# Mutating a minibinder against Chloroflexota thymidine kinase

The target was thymidine kinase from Chloroflexota.

Target sequence: MFYRADPWLHVIAGCMSSGKTDELLRLLRRAEYARRRILLVRPDLDTRTPPEYAESRSRARYPSRIVPTDEPLQIVTLARELDADLIGIDEAEFFSPDIIEAVETLRRSGRHVVVTGLNLDFAGRPFGSMPELMARADDVTMLTAICVICGGTATRTQRLVNGRPAAIDDPLVVIGGMDHAAVETYEARCNAHHEVAPSRPPATPEAPSIPLEL

Starting binder sequence: NRFNYDPRSLRRARRYLLRGVRRYGLGNRYFRKAYYYFARSRNYRRAYRYFLYAYFFRGNPYARRAYRALWRAQ

Predicted complex (target, then binder):
Amino acid sequence: MFYRADPWLHVIAGCMSSGKTDELLRLLRRAEYARRRILLVRPDLDTRTPPEYAESRSRARYPSRIVPTDEPLQIVTLARELDADLIGIDEAEFFSPDIIEAVETLRRSGRHVVVTGLNLDFAGRPFGSMPELMARADDVTMLTAICVICGGTATRTQRLVNGRPAAIDDPLVVIGGMDHAAVETYEARCNAHHEVAPSRPPATPEAPSIPLEL
Amino acid sequence: NRFNYDPRSLRRARRYLLRGVRRYGLGNRYFRKAYYYFARSRNYRRAYRYFLYAYFFRGNPYARRAYRALWRAQ
């Protein structure tokens, strides 16, 4: 139950276009009507993150706090400062692995935590910390989208480069500016229409002049 | 930061970073930032961010292997 007084971790997972943020906001608005104290957190994706992806996230109208992705423990500090008892964390796939500790600390302190994120990358493999969060969750909601090819149930995020499926290890980046012409788009696909091309060995680029120190 | 990281996993991340540099160079801004934070700054949390960006936004497969190694290192 979303309005439980007990400590709780709820993970809302699914592919792009599955409505994860909308579902999070629906739950937060209901809890606000029930007079819960709400903190909504979004990751600071750095202003140098591609604008098209950042712009797709700007549709949310609910007031939120922005937290650096390398400092997710700030969420615990914010929740304490605001005396929040329900914390929504949108796009958790972008936080460092410390997000796991932050969420557990919040739950153990008697708070209800709702997390959204992509459970799979565009190759269909587990993405970031989302599998660990899902395994720890008291409740998992798996959302789906509509396959753009056939109209069926979509559970995959298809990455396209110049309108064509990208290989699992096909780099967008080509030295010397060829990637300037590449257009990356993403769409929802079902299992049958999700495509990852076999990898190819690319030409070896010239080594950079910046040494690696370790 | 690096005090709490498993050295075997850090060495693996370094190996994937070096392979990515040799194969694709540092022209991609996210992979270049990952290199800086991993090798120069030794800020593995920020390196994780930019490896993940280099993979998610730009498809660099060595960046994926590097951030997964960093995930396991923590």

All structures and binding changes described here came from a computational model assessing predicted interfaces, and none was measured.

## G25E/F56V/Q74K

In a word, the prediction for G25E/F56V/Q74K was "worse" than for the starting design, the first incumbent. Binder Phe56, in helix 3, had nestled among target Tyr53, Phe94, Leu118 and Phe127. In the binder's loops, Gln74 had hydrogen-bonded to target Asp98, while Gly25 had no steady partner. The variant could not be placed reliably. Valine may have been too small for the hydrophobic pocket, but no mutation could be blamed alone.

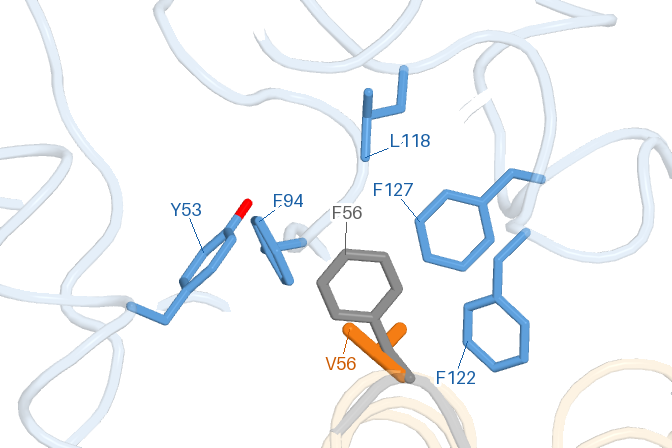
F56V laid onto the incumbent's pose, with the old side chain gray, the new one orange and target Tyr53, Phe94, Leu118, Phe122 and Phe127 blue. Throughout, dashed lines are the polar contacts of just the one model drawn; the description keeps to bonds found in a majority of the models.

## Y67H/Q74N

Y67H/Q74N left the design a weaker predicted binder. Binder Tyr67, in helix 4, had rested against target Phe127, and Gln74 had reached target Pro97 and Asp98. Both replacements kept polar groups on smaller side chains, which perhaps fell short of those partners, although the variant's position was too uncertain to tell.

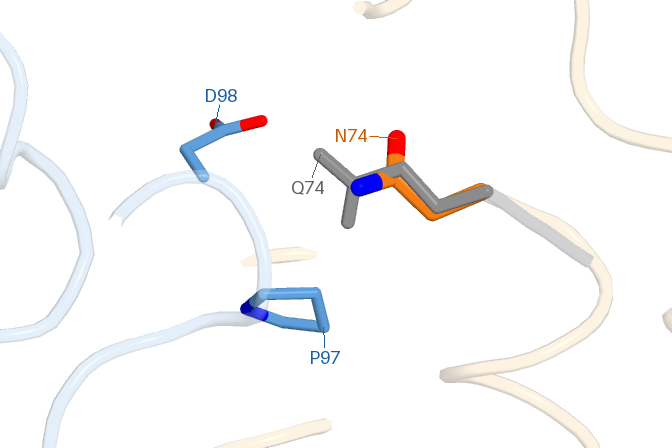
Q74N laid onto the incumbent's pose, beside target Pro97 and Asp98.

## G59D

In silico, the G59D variant's affinity declined relative to the incumbent. Gly59, in a binder loop, had grazed target Phe122, Arg159, Asp170 and Pro171. No dependable pose emerged, but aspartate might have strained the turn or brought a like charge near target Asp170.

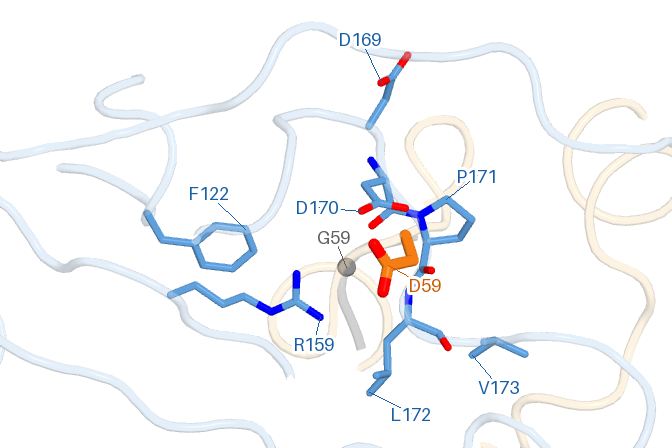
G59D laid onto the incumbent's pose, near target Phe122, Arg159, Asp170 and Pro171.

## Y55G

The computed verdict on Y55G was "worse". Binder Tyr55, in helix 3, had lain against target Asp121 and Phe122 and hydrogen-bonded to the aspartate. The model could not settle on a pose for the variant. Glycine has neither ring nor hydroxyl and tends to destabilize helices, so both contact and fold may have suffered.

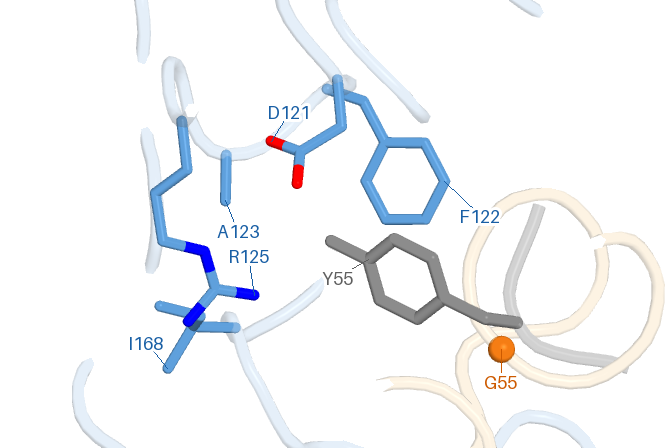
Y55G laid onto the incumbent's pose, with target Asp121, Phe122 and Arg125.

## R68Y

R68Y made for a weaker binder in the model. Arg68, in binder helix 4, had only brushed target Pro126, and the tyrosine variant had no trustworthy placement. So light a contact did not explain the loss.

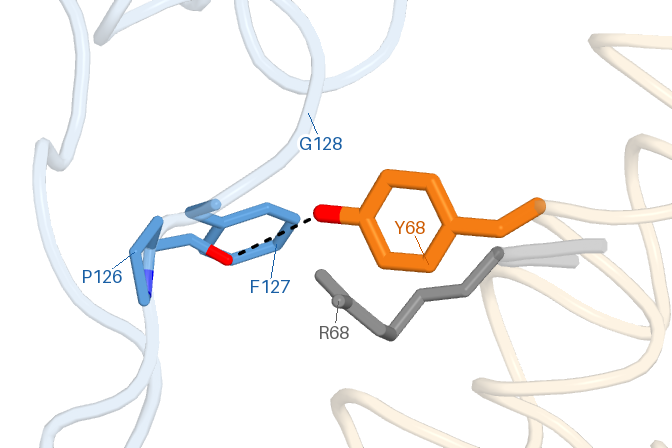
R68Y beside target Pro126, Phe127 and Gly128.

## Y24L/F56V

The Y24L/F56V variant's predicted affinity fell below the incumbent's. Binder Tyr24, in helix 1, had leaned on target Pro171, while Phe56 had occupied the hydrophobic pocket. Both aromatic rings gave way to smaller aliphatic groups, and the pose became uncertain. This second setback involving F56V fitted a need for bulk there, without isolating it.

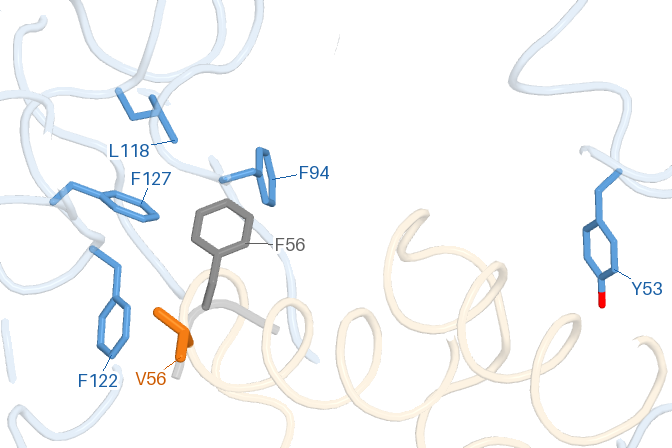
F56V among target Tyr53, Phe94, Leu118, Phe122 and Phe127.

## R22V

One word summed up the prediction for R22V: worse. Binder Arg22, in helix 1, had no lasting target contact, and the variant could not be positioned with confidence, so the contacts offered no explanation. The starting design remained the incumbent.

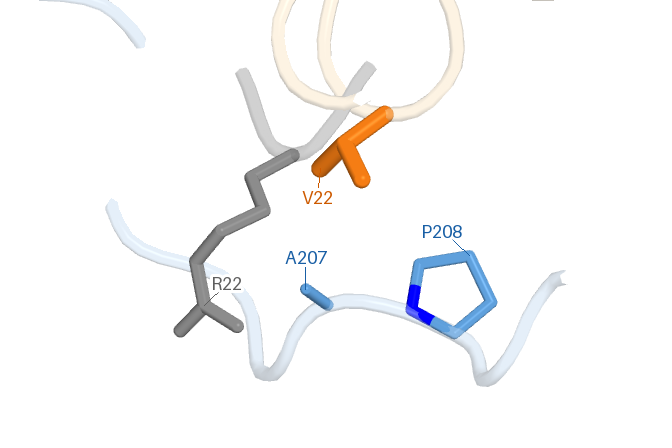
R22V with target Ala207 and Pro208.

## A39R/Y53F/R64Y

A39R/Y53F/R64Y left the design a far stronger predicted binder, and it became the incumbent. Binder position 39, in helix 2, had no steady target contact before or after. In helix 3, binder Tyr53 had touched target Phe94 and hydrogen-bonded to the backbone of target Leu45. Phenylalanine, lacking the hydroxyl, rested against that leucine instead.

In helix 4, binder Arg64 had formed a salt bridge with target Asp121 but sat close to the like charge of target Arg125. Tyr64 gave up the bridge and stayed against Arg125, plausibly relieving repulsion. The pose also shifted: binder Tyr67 traded its contact with target Phe127 for a hydrogen bond to the Gly128 backbone, and binder Phe57 left target Pro50. No single mutation could be credited with the gain.

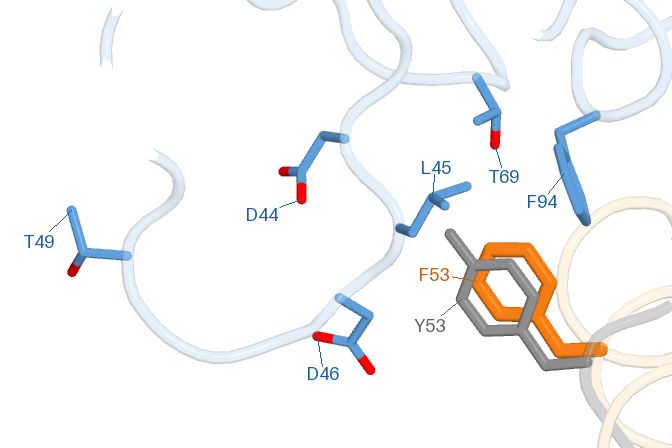
Binder mutation Y53F with target Asp44, Leu45, Asp46 and Phe94.

## K33L

In silico, the K33L variant's affinity dropped relative to the new incumbent. Binder Lys33, in helix 2, had formed a salt bridge with target Asp46, whereas leucine only skimmed target Leu214. That faint hydrophobic contact probably could not repay the lost charge pair.

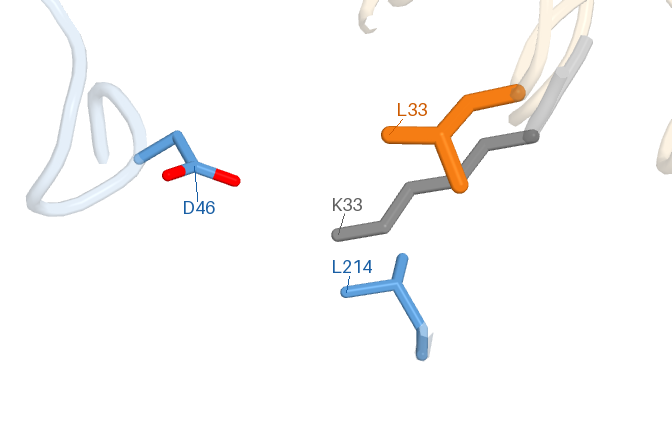
K33L with target Asp46 and Leu214.

## R46A

Put in a word, R46A was predicted to be worse. Binder Arg46, in helix 3, had lain against target Asp70 and formed a salt bridge with it. Alanine hardly reached the aspartate, and elsewhere binder Arg58 lost its contact with target Leu172. This acidic spot appeared to favor a long, positive partner.

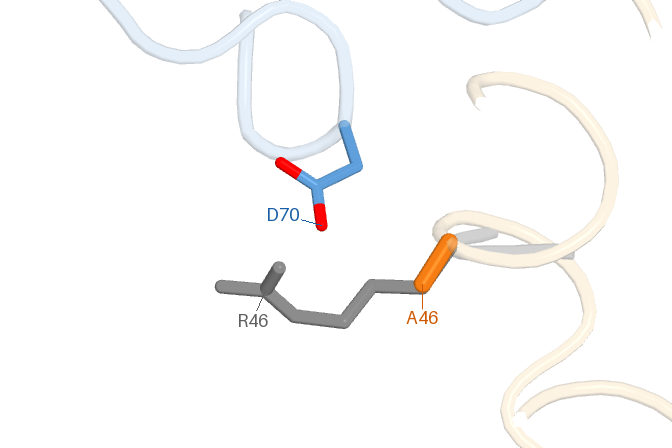
R46A beside target Asp70.

## L52W

L52W produced a far weaker binder in the model. Binder Leu52, in helix 3, had fitted against target Phe94 and Phe127. The variant yielded no reliable pose. Tryptophan is also hydrophobic, but its broad, rigid ring system may have been too large for the space.

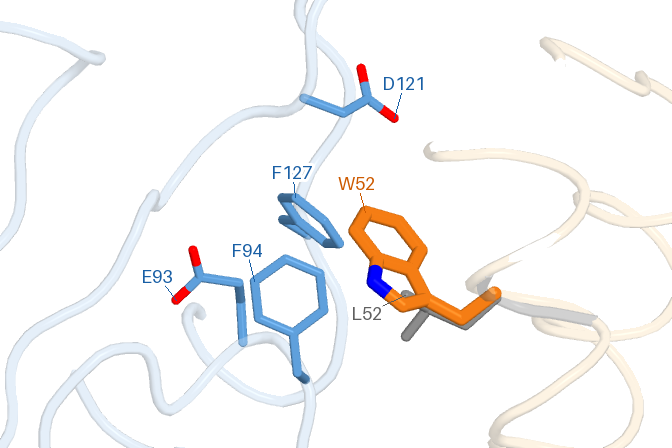
L52W laid onto the incumbent's pose, with target Glu93, Phe94, Asp121 and Phe127.

## R45Y/L52V

The R45Y/L52V variant's computed affinity sank far below the incumbent's. Binder Arg45, in helix 3, had made a salt bridge with target Asp98, which neutral tyrosine could not reproduce. At binder position 52, valine offered less reach than leucine toward target Phe94 and Phe127. Together with L52W, this hinted at a site sized for leucine, although the pose was unresolved and R45Y could equally have been responsible.

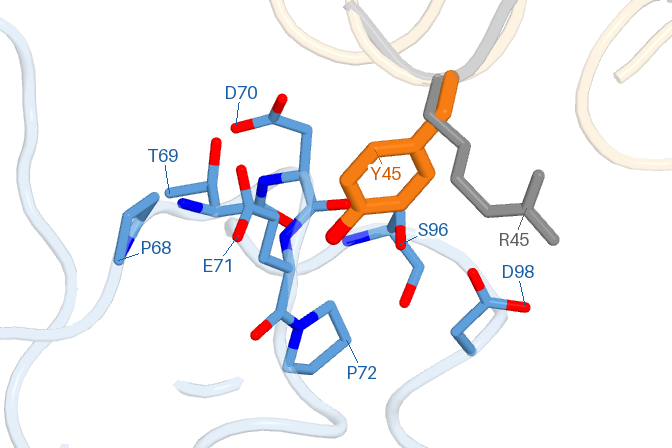
R45Y laid onto the incumbent's pose, near target Asp70, Ser96 and Asp98.

## Y67A

The prediction for Y67A took two words: far worse. Binder Tyr67 had hydrogen-bonded to the backbone of target Gly128, a bond beyond alanine's methyl group, and the variant found no convincing placement. Since histidine had also appeared here in a losing variant, the position probably benefited from tyrosine's full reach.

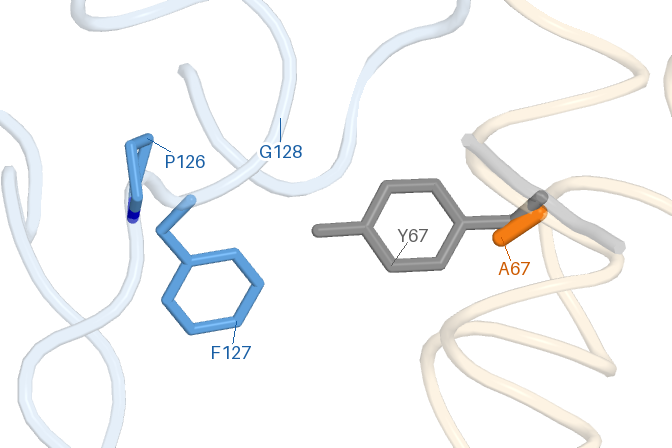
Y67A beside target Pro126, Phe127 and Gly128.

## N28S/R46K

N28S/R46K left the design a stronger predicted binder, and both mutations joined the incumbent. In a binder loop, Asn28 had grazed target Val173, and serine touched target Val174 and Ile175 just as lightly. Binder Lys46 preserved the close contact and salt bridge with target Asp70 that alanine had lost, suggesting that either long, positive side chain would serve. The pose shifted, bringing binder Phe56 against target Tyr186. That contact may have helped, but the two mutations' shares could not be separated.

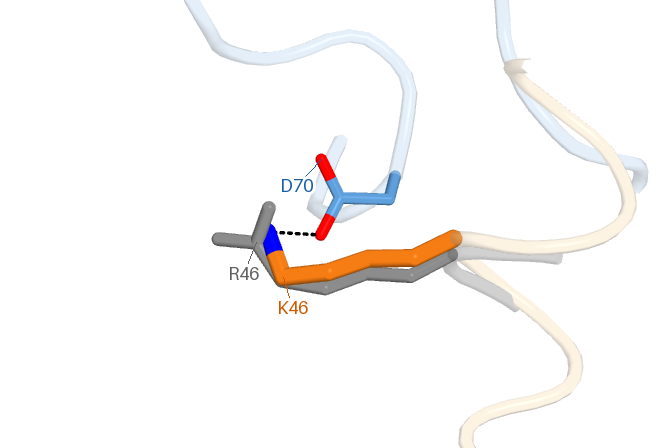
R46K beside target Asp70.

## R58Q

In silico, the R58Q variant's affinity improved over the incumbent, which it replaced. Binder Arg58, at the end of helix 3, had formed a salt bridge with target Glu184, while glutamine only brushed target Arg159 and Val173. Elsewhere, binder Tyr67 regained its contact with target Phe127. That recovery, or the removal of a positive charge near target Arg159, may have outweighed the lost bridge.

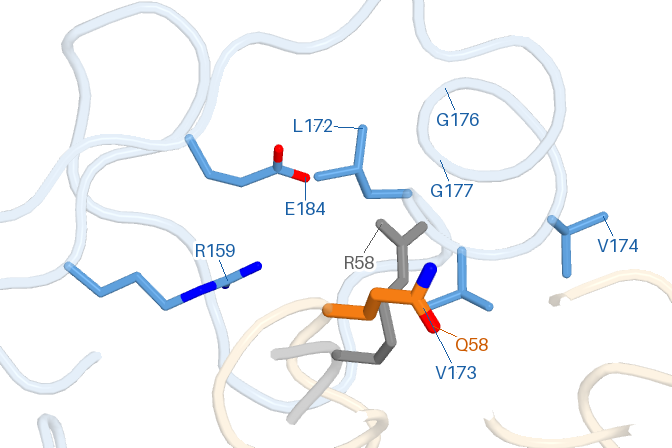
R58Q with target Arg159, Leu172, Val173 and Glu184.

## Y48Q/R49L

In short, Y48Q/R49L was predicted to be far worse, and the incumbent stood. In binder helix 3, Tyr48 had covered target Ser96 and Pro97, while Arg49 had hydrogen-bonded to target Thr69 and the Asp44 backbone. The variant's placement was unreliable. Glutamine lacked the flat ring and leucine the side-chain hydrogen-bond donors, so either loss could have mattered.

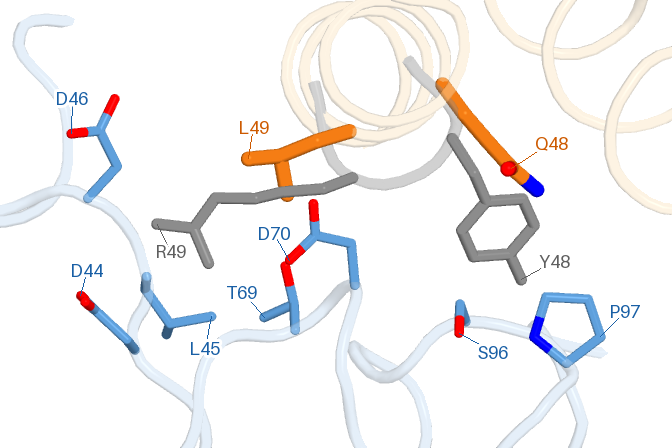
Y48Q/R49L with target Asp44, Thr69, Ser96 and Pro97.

## A39R/Y53F/R64Y with N28S/R46K and R58Q

The best design overall carried N28S/A39R/R46K/Y53F/R58Q/R64Y. It was predicted to bind far better than the start, with a confidently modelled interface.

Final binder sequence: NRFNYDPRSLRRARRYLLRGVRRYGLGSRYFRKAYYYFRRSRNYRKAYRYFLFAYFFQGNPYAYRAYRALWRAQ

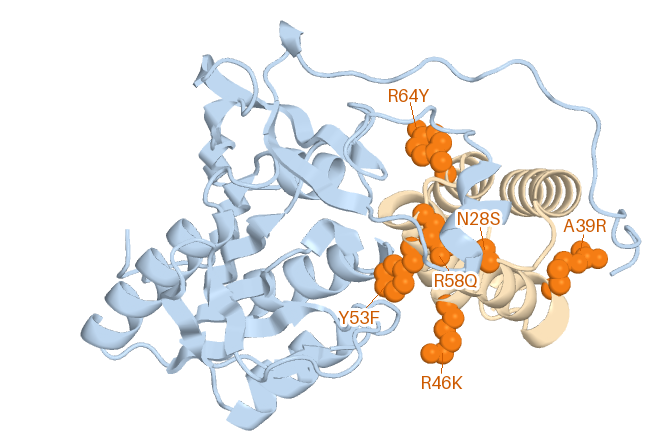
The whole final complex, with the target pale blue, the binder pale orange and side chains that differ from the start as orange spheres.

The predictions favored a hydrophobic center on binder helix 3. Leu52 met target Phe94 and Phe127, Phe53 met target Leu45, and Phe57 met target Phe94. Binder Phe56 filled a pocket lined by target Met16, Phe94, Leu118, Phe122, Phe127 and Tyr186. Aromatic side chains surrounded this center: binder Tyr48 and Trp71 lay against target Pro97, Tyr55 and Tyr64 hydrogen-bonded to target Arg125, and Tyr67 spanned target Phe127 and Gly128.

Along the target's acidic rim, the predictions favored long, positive side chains. Binder Arg29 and Lys33 paired with target Asp46, Arg45 with target Asp98, and Lys46 with target Asp70, while binder Arg49 supplied hydrogen bonds. Near target Arg159 and Arg125, they leaned toward neutral residues at binder positions 58 and 64, although only the change at 58 was tested alone.

The predictions argued against enlarging binder Leu52, stripping the ring from Tyr55 or Tyr67, removing the charge at 33 or 46, or putting aspartate in place of Gly59. They also disfavored R22V and R68Y, for unclear reasons. Smaller side chains at binder positions 48, 49, 52 and 56 looked best avoided too, though that evidence came only from combined mutations.